Engineer: What surface of the target does the binder cover?

Analyst: A largely helical face of a spore coat protein from a Mollicutes bacterium, where nonpolar and aromatic side chains lie among charged ones. The binder, an 85-residue miniprotein, lays two helices across it. All structures and outcomes here are computed, and none is confirmed by experiment.

Engineer: The target sequence is MDKVPEMISSKDLDYLKDMLNWNLIANKKANHYLQHIQDEDVSSLITQVSQMHKKHYNMILNILQGGQNGQ

The starting binder, our first baseline, is NQLEILLILLDISYENIKKLQKLIDLLEEKIDNADDPDIEEILALEDLISGMAIAKARVKKLKAAIKIEKKIEKARKKGKGKHNN

Does S13Y/L27M/A65V reduce the binder's affinity for the target?

Analyst: Yes, predicted affinity drops sharply. In the binder's first helix, S13 only grazes target M19, while tyrosine presses against M19 and W22. Binder M27 and V65 keep the old contacts with target V42 and Y15. Elsewhere, binder L20 loses target V49, and binder E40 its hydrogen bond to target H32. The tyrosine may disturb the fit, but this variant cannot separate the three replacements.

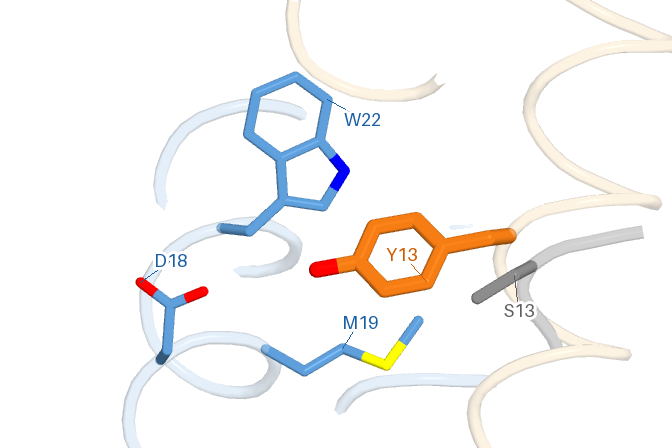
S13Y beside target D18, M19 and W22, with the old side chain gray, the new one orange and target residues blue. Each close-up shows one of several predicted models, with close polar atoms joined by dashes; the discussion ignores those that don't recur across predictions.

Engineer: If we introduced I12L/L27A/A44D, should we expect the binder to improve?

Analyst: No, expect a steep decline. Binder L12 keeps target H56, M59 and I60 but loses M19, and A27 no longer reaches target V42. In the second helix, D44 sets a charge against target Y33, where alanine offers a methyl group. Lost packing and a poorly solvated charge are both plausible costs.

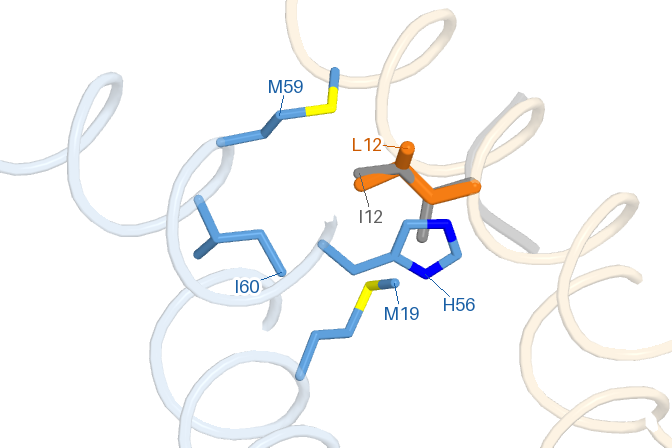
I12L with target M19, H56, M59 and I60.

Engineer: Does L6M/L27P/E40F weaken or strengthen binding?

Analyst: It weakens predicted binding. Binder position 6 loses target Y15, and position 27 trades target V42 for L45 while taking on proline, which tends to disrupt helices. Binder F40 lies against target Y33 and H36, giving up glutamate's contacts with H32 and I37. No single replacement can be blamed.

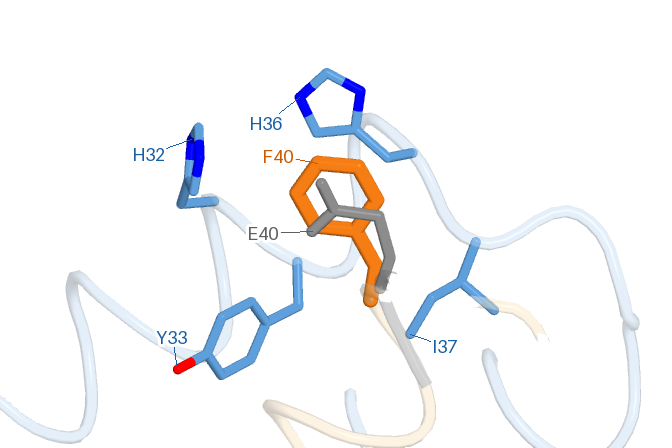
E40F with target H32, Y33, H36 and I37.

Engineer: Is the R58L variant predicted to strengthen or weaken binding?

Analyst: It is predicted to weaken it greatly. R58, in the binder's second helix, forms a salt bridge with target D18 and rests on M19. With leucine the binder shifts, position 58 lands on target Q48, V49 and M52, and the first helix loses contacts with target L16, M59 and I63. A nonpolar side chain here may favor a different placement.

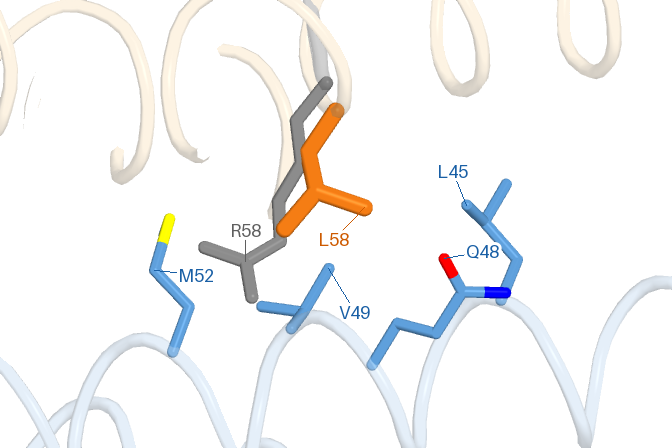
R58L near target L45, Q48, V49 and M52, with the old binder laid onto the new pose.

Engineer: Is the L27F variant going to bind the target worse?

Analyst: Yes, far worse in the prediction. Binder L27 sits against target V42, and with phenylalanine the binder has no reliable placement. The site may lack room for a ring.

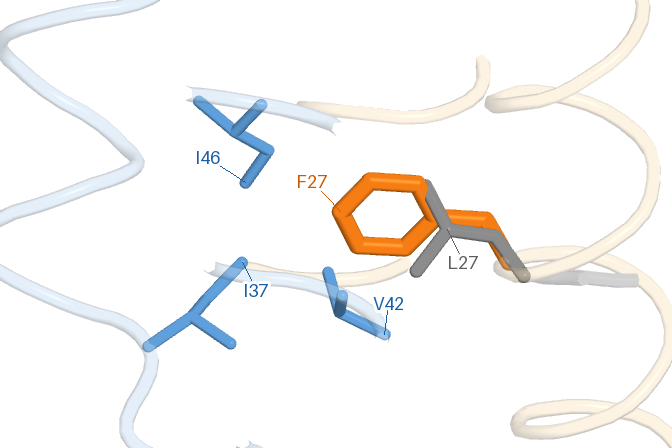
L27F with target I37, V42 and I46.

Engineer: Might I12D/L27F/G51I be expected to bind more poorly?

Analyst: Yes, much poorer binding is expected, and the binder's position is again uncertain. Aspartate brings a charge to where binder I12 nestles among target M19, H56, M59 and I60, and isoleucine adds bulk where binder G51 skims target W22. Since L27F alone has this effect, neither can be judged separately.

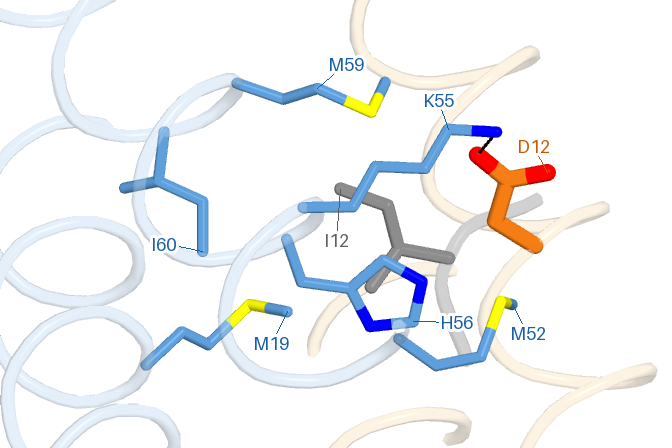
I12D with target M19, M52, K55, H56, M59 and I60.

Engineer: Does S13F reduce affinity?

Analyst: Yes, predicted affinity falls a long way. Unlike serine, the ring packs against target M19 and W22, but binder I12 loses M19. The binder's L20 and E40 also lose target V49 and H32, as in the variant containing S13Y. A ring here seems to displace its neighbors, so extra local contact need not help.

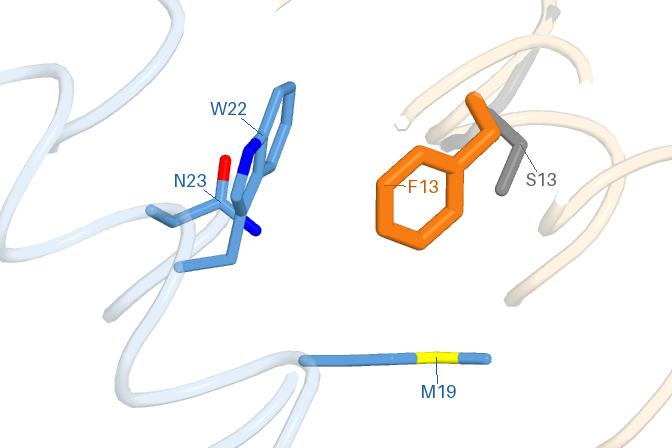
S13F with target M19, W22 and N23.

Engineer: With D47T, should we expect an improvement?

Analyst: No, expect a large decline. D47, in the binder's second helix, pairs with the positive charge of target K29, hydrogen-bonds to Y33 and packs against both. Threonine keeps only the hydrogen bond, which suggests that the charge and fit of aspartate matter.

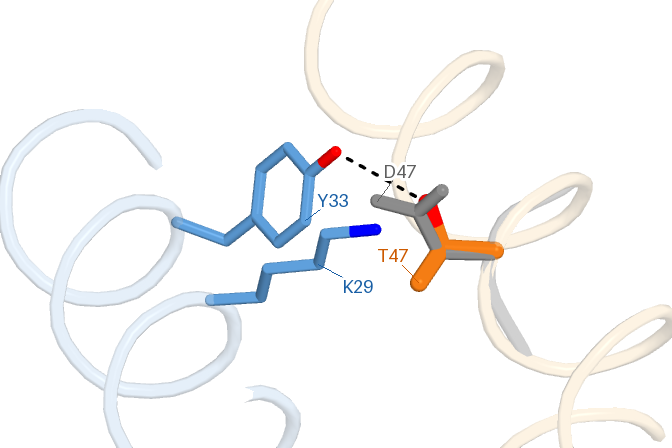
D47T with target K29 and Y33.

Engineer: Does L27Y weaken or strengthen binding?

Analyst: It weakens it severely in the prediction. Leucine's contact with target V42 gives way to an unresolved binding position. Two aromatic residues now behave alike here, supporting the idea of limited space.

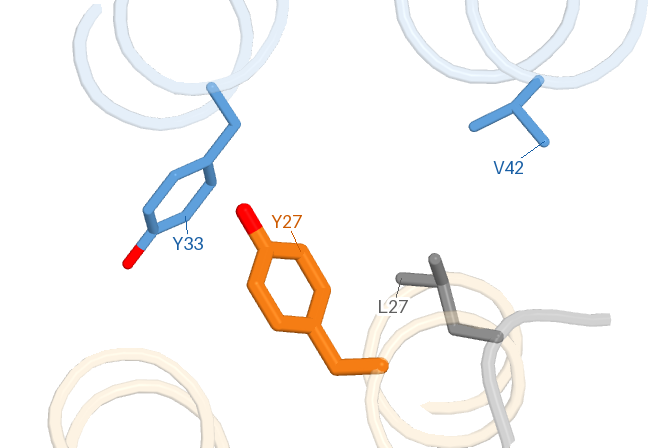
L27Y with target Y33 and V42.

Engineer: Which way is Q2V predicted to move binding?

Analyst: Toward weaker binding. Q2, at the start of the binder's first helix, lies against target D12 and hydrogen-bonds to it. Valine is shorter, has no polar group and hardly reaches it, so it probably suits this acidic edge less well. Binder A65 also loses target Y15.

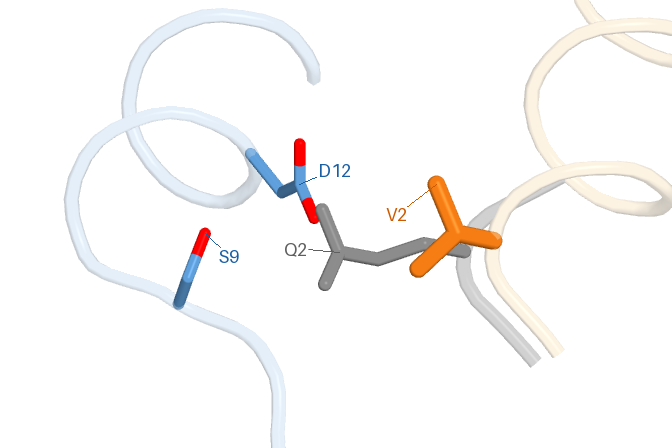
Q2V with target S9 and D12.

Engineer: Is K61S going to bind worse?

Analyst: No, it is predicted to bind better, and it becomes the baseline. K61, in the binder's second helix, only brushes target Y15, whereas serine hydrogen-bonds to it. A short polar group held close to the helix may explain the gain, although binder A65 slips off Y15.

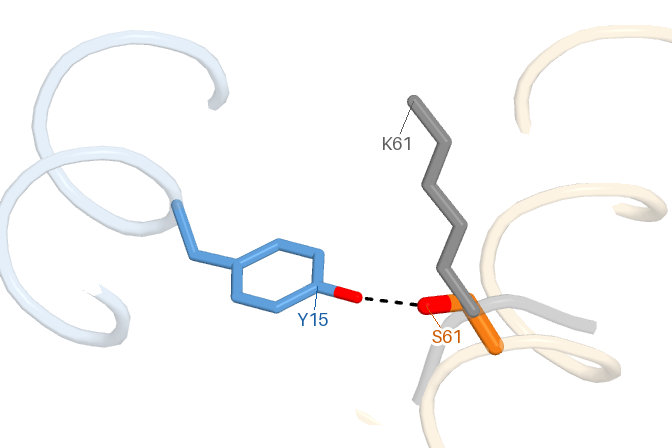
K61S with target Y15.

Engineer: Might R58I bind more poorly than this baseline?

Analyst: Yes, far poorer binding is expected. Here binder R58 touches target M19 without the D18 salt bridge, and isoleucine keeps that contact. The losses lie elsewhere: the binder's hydrogen bond to target D12 and its packing on I63 and V49. As with leucine, a nonpolar residue here seems to unsettle the wider interface.

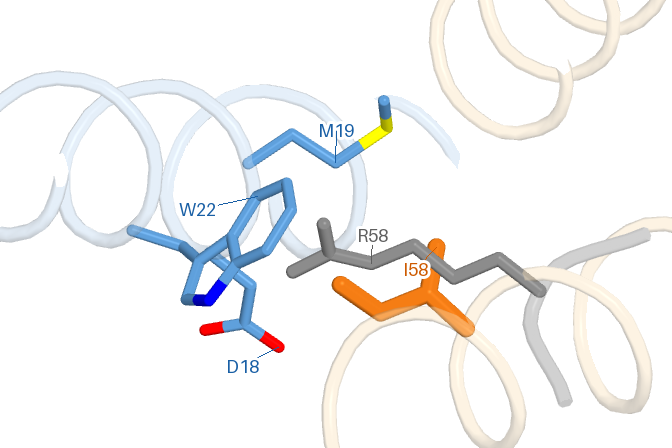
R58I with target D18, M19 and W22.

Engineer: Does L9F reduce affinity?

Analyst: No, predicted affinity stays about level, so the baseline stands. In the binder's first helix, phenylalanine keeps leucine's contacts with target L16 and M19 and adds Y15 and I63. However, binder I12 loses target M19 and I60, and binder N16 its hydrogen bond to target H56. Gains and losses may cancel.

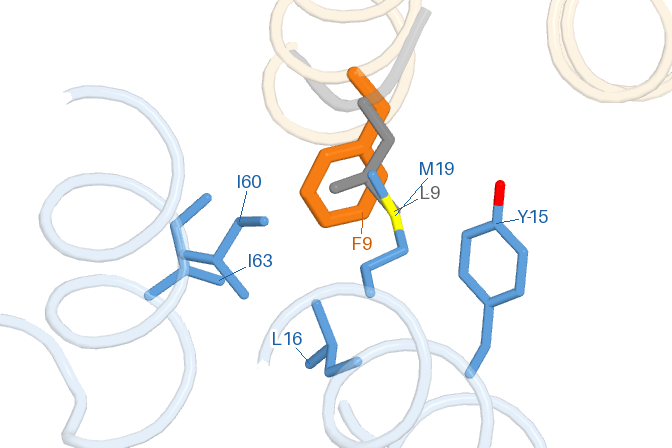
L9F with target Y15, L16, M19, I60 and I63.

Engineer: If we introduced K19I, should we expect an improvement?

Analyst: No, expect no meaningful change, and K19 stays. This binder lysine already lies along target M52; isoleucine keeps that contact and adds V49. Lysine's hydrocarbon stem may supply enough nonpolar surface on its own.

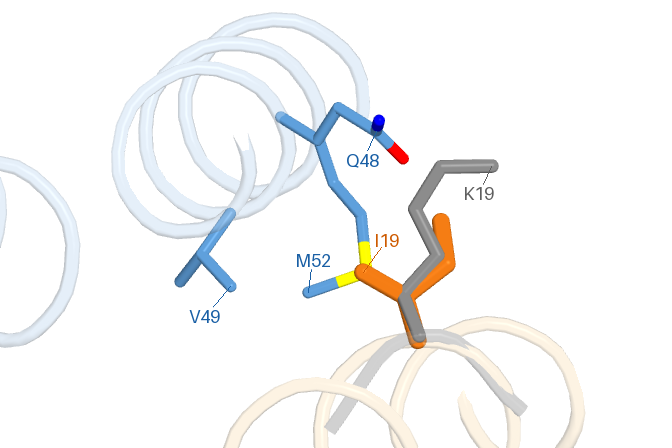
K19I with target Q48, V49 and M52.

Engineer: Does A44G weaken or strengthen binding?

Analyst: It weakens modelled binding. Binder A44 rests its methyl group on target Y33, which glycine scarcely touches, and binder D47 also stops packing on that ring. Lost cover and a more flexible helix could both contribute.

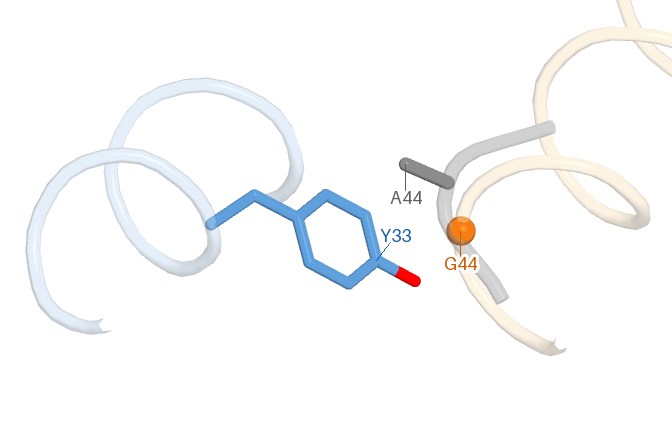
A44G with target Y33.

Engineer: Is N1S/L23I/R58N predicted to strengthen or weaken binding?

Analyst: Neither; predicted binding stays about the same, and the baseline is unchanged. Binder position 1 has no stable contact either way. Binder I23 keeps target L45 and I46 and adds V42, while N58 makes only slight contact with target M19. Arginine thus looks dispensable in this combination, perhaps because its replacement is polar.

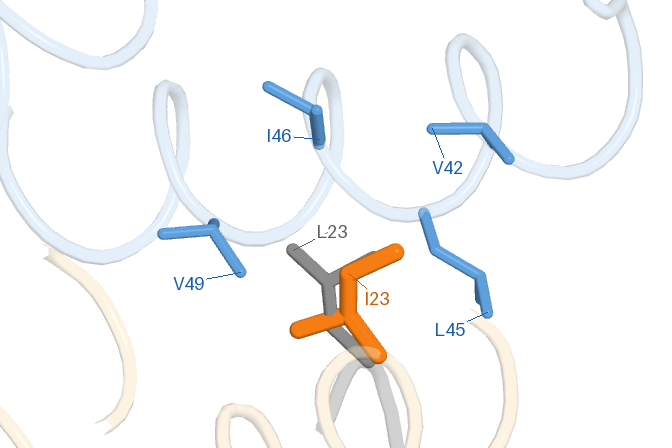
L23I with target V42, L45, I46 and V49.

Engineer: Is N16T going to bind worse?

Analyst: No, better binding is predicted, and it joins K61S in the baseline. In the preceding baseline, binder N16 touches target M52 and hydrogen-bonds to H56. Threonine does both and also packs against target W22. Having both a hydroxyl and a methyl group probably suits this partly polar site.

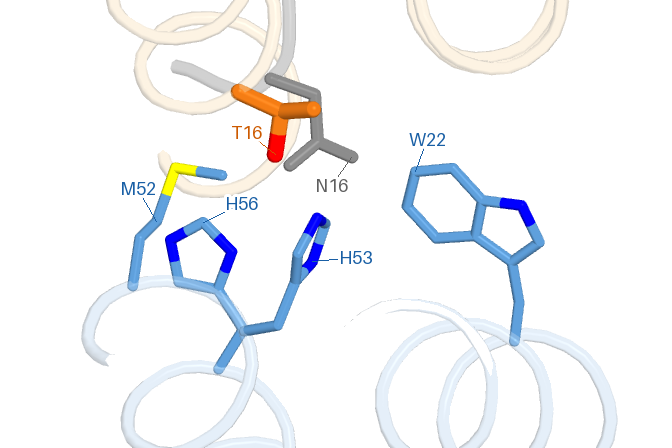
N16T with target W22, M52, H53 and H56.

Engineer: Might L43Y be expected to bind more poorly?

Analyst: No, binding should be similar in the prediction, and L43 stays. Both binder residues pack against target Y33. The variant adds a backbone hydrogen bond to that residue, with no evident benefit.

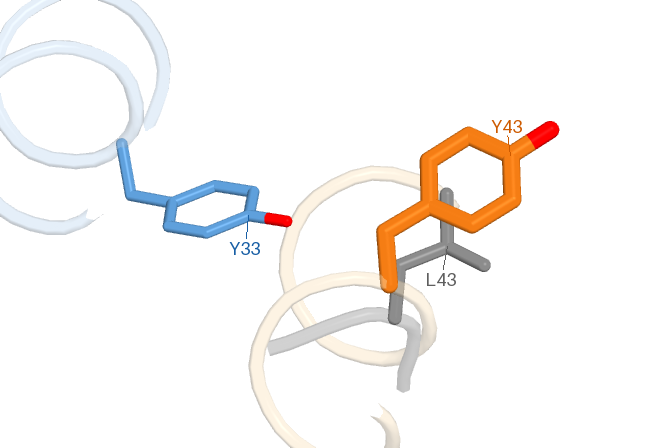
L43Y with target Y33.

Engineer: Does I12L/E40Y/A44L reduce affinity?

Analyst: No, it raises predicted affinity, and all three are carried forward. Binder L12 again loses target M19 while keeping H56, M59 and I60. Binder Y40 retains glutamate's packing on target H36 and I37, adds Y33 and hydrogen-bonds to H36. Binder L44 reaches beyond target Y33 to I46. Fuller cover around Y33 is a plausible cause, but no replacement is isolated, and I12L also appears in a much weaker variant.

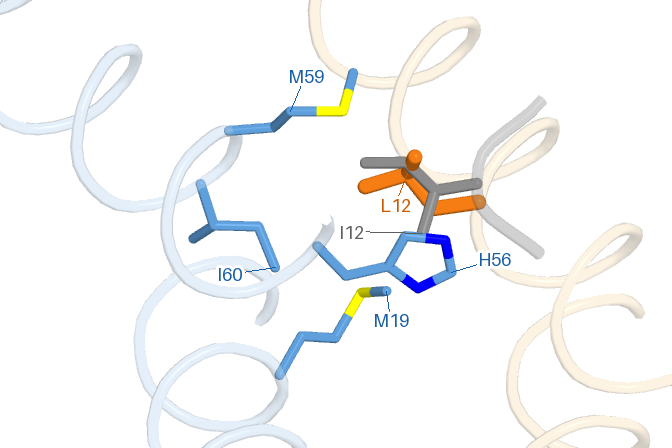
I12L with target M19, H56, M59 and I60.

Engineer: Which design is best overall?

Analyst: This one, I12L/N16T/E40Y/A44L/K61S, with a confidently modelled interface and far better predicted binding than the start.

Its sequence is NQLEILLILLDLSYETIKKLQKLIDLLEEKIDNADDPDIYEILLLEDLISGMAIAKARVKSLKAAIKIEKKIEKARKKGKGKHNN

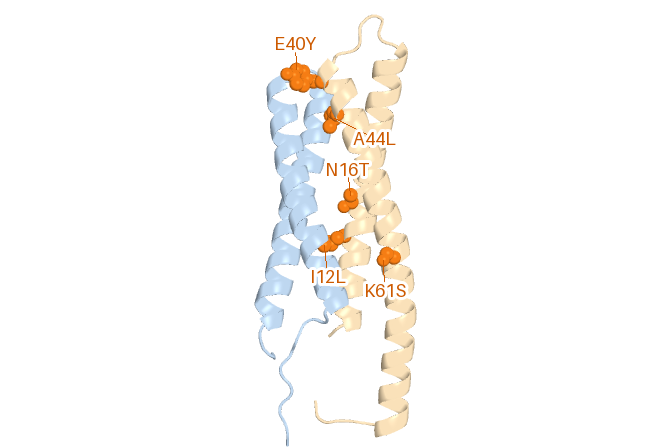
The final complex, with the target pale blue, the binder pale orange and side chains that differ from the start as orange spheres.

Engineer: What does this target want from a binder?

Analyst: The predictions favor a nonpolar stripe along the binder's first helix, with positions 5, 8, 9, 12, 20, 23, 26 and 27 covering the target from L16, M19 and I63 across to V42. They favor polar partners beside it: glutamine at binder position 2, threonine at 16 for target W22 and H56, aspartate at 47 for target K29, and serine at 61 for target Y15. Binder E15 and K30 pair with target K55 and D39, though neither is varied. Around target Y33, tyrosine at binder position 40 and leucine at 44 are favored as part of a combination.

The predictions argue against aromatic rings at binder positions 13 and 27, leucine or isoleucine at 58, and glycine at 44. Added contacts at 9, 19 and 43 bring no clear predicted gain, so judge a larger side chain by what happens across the whole interface.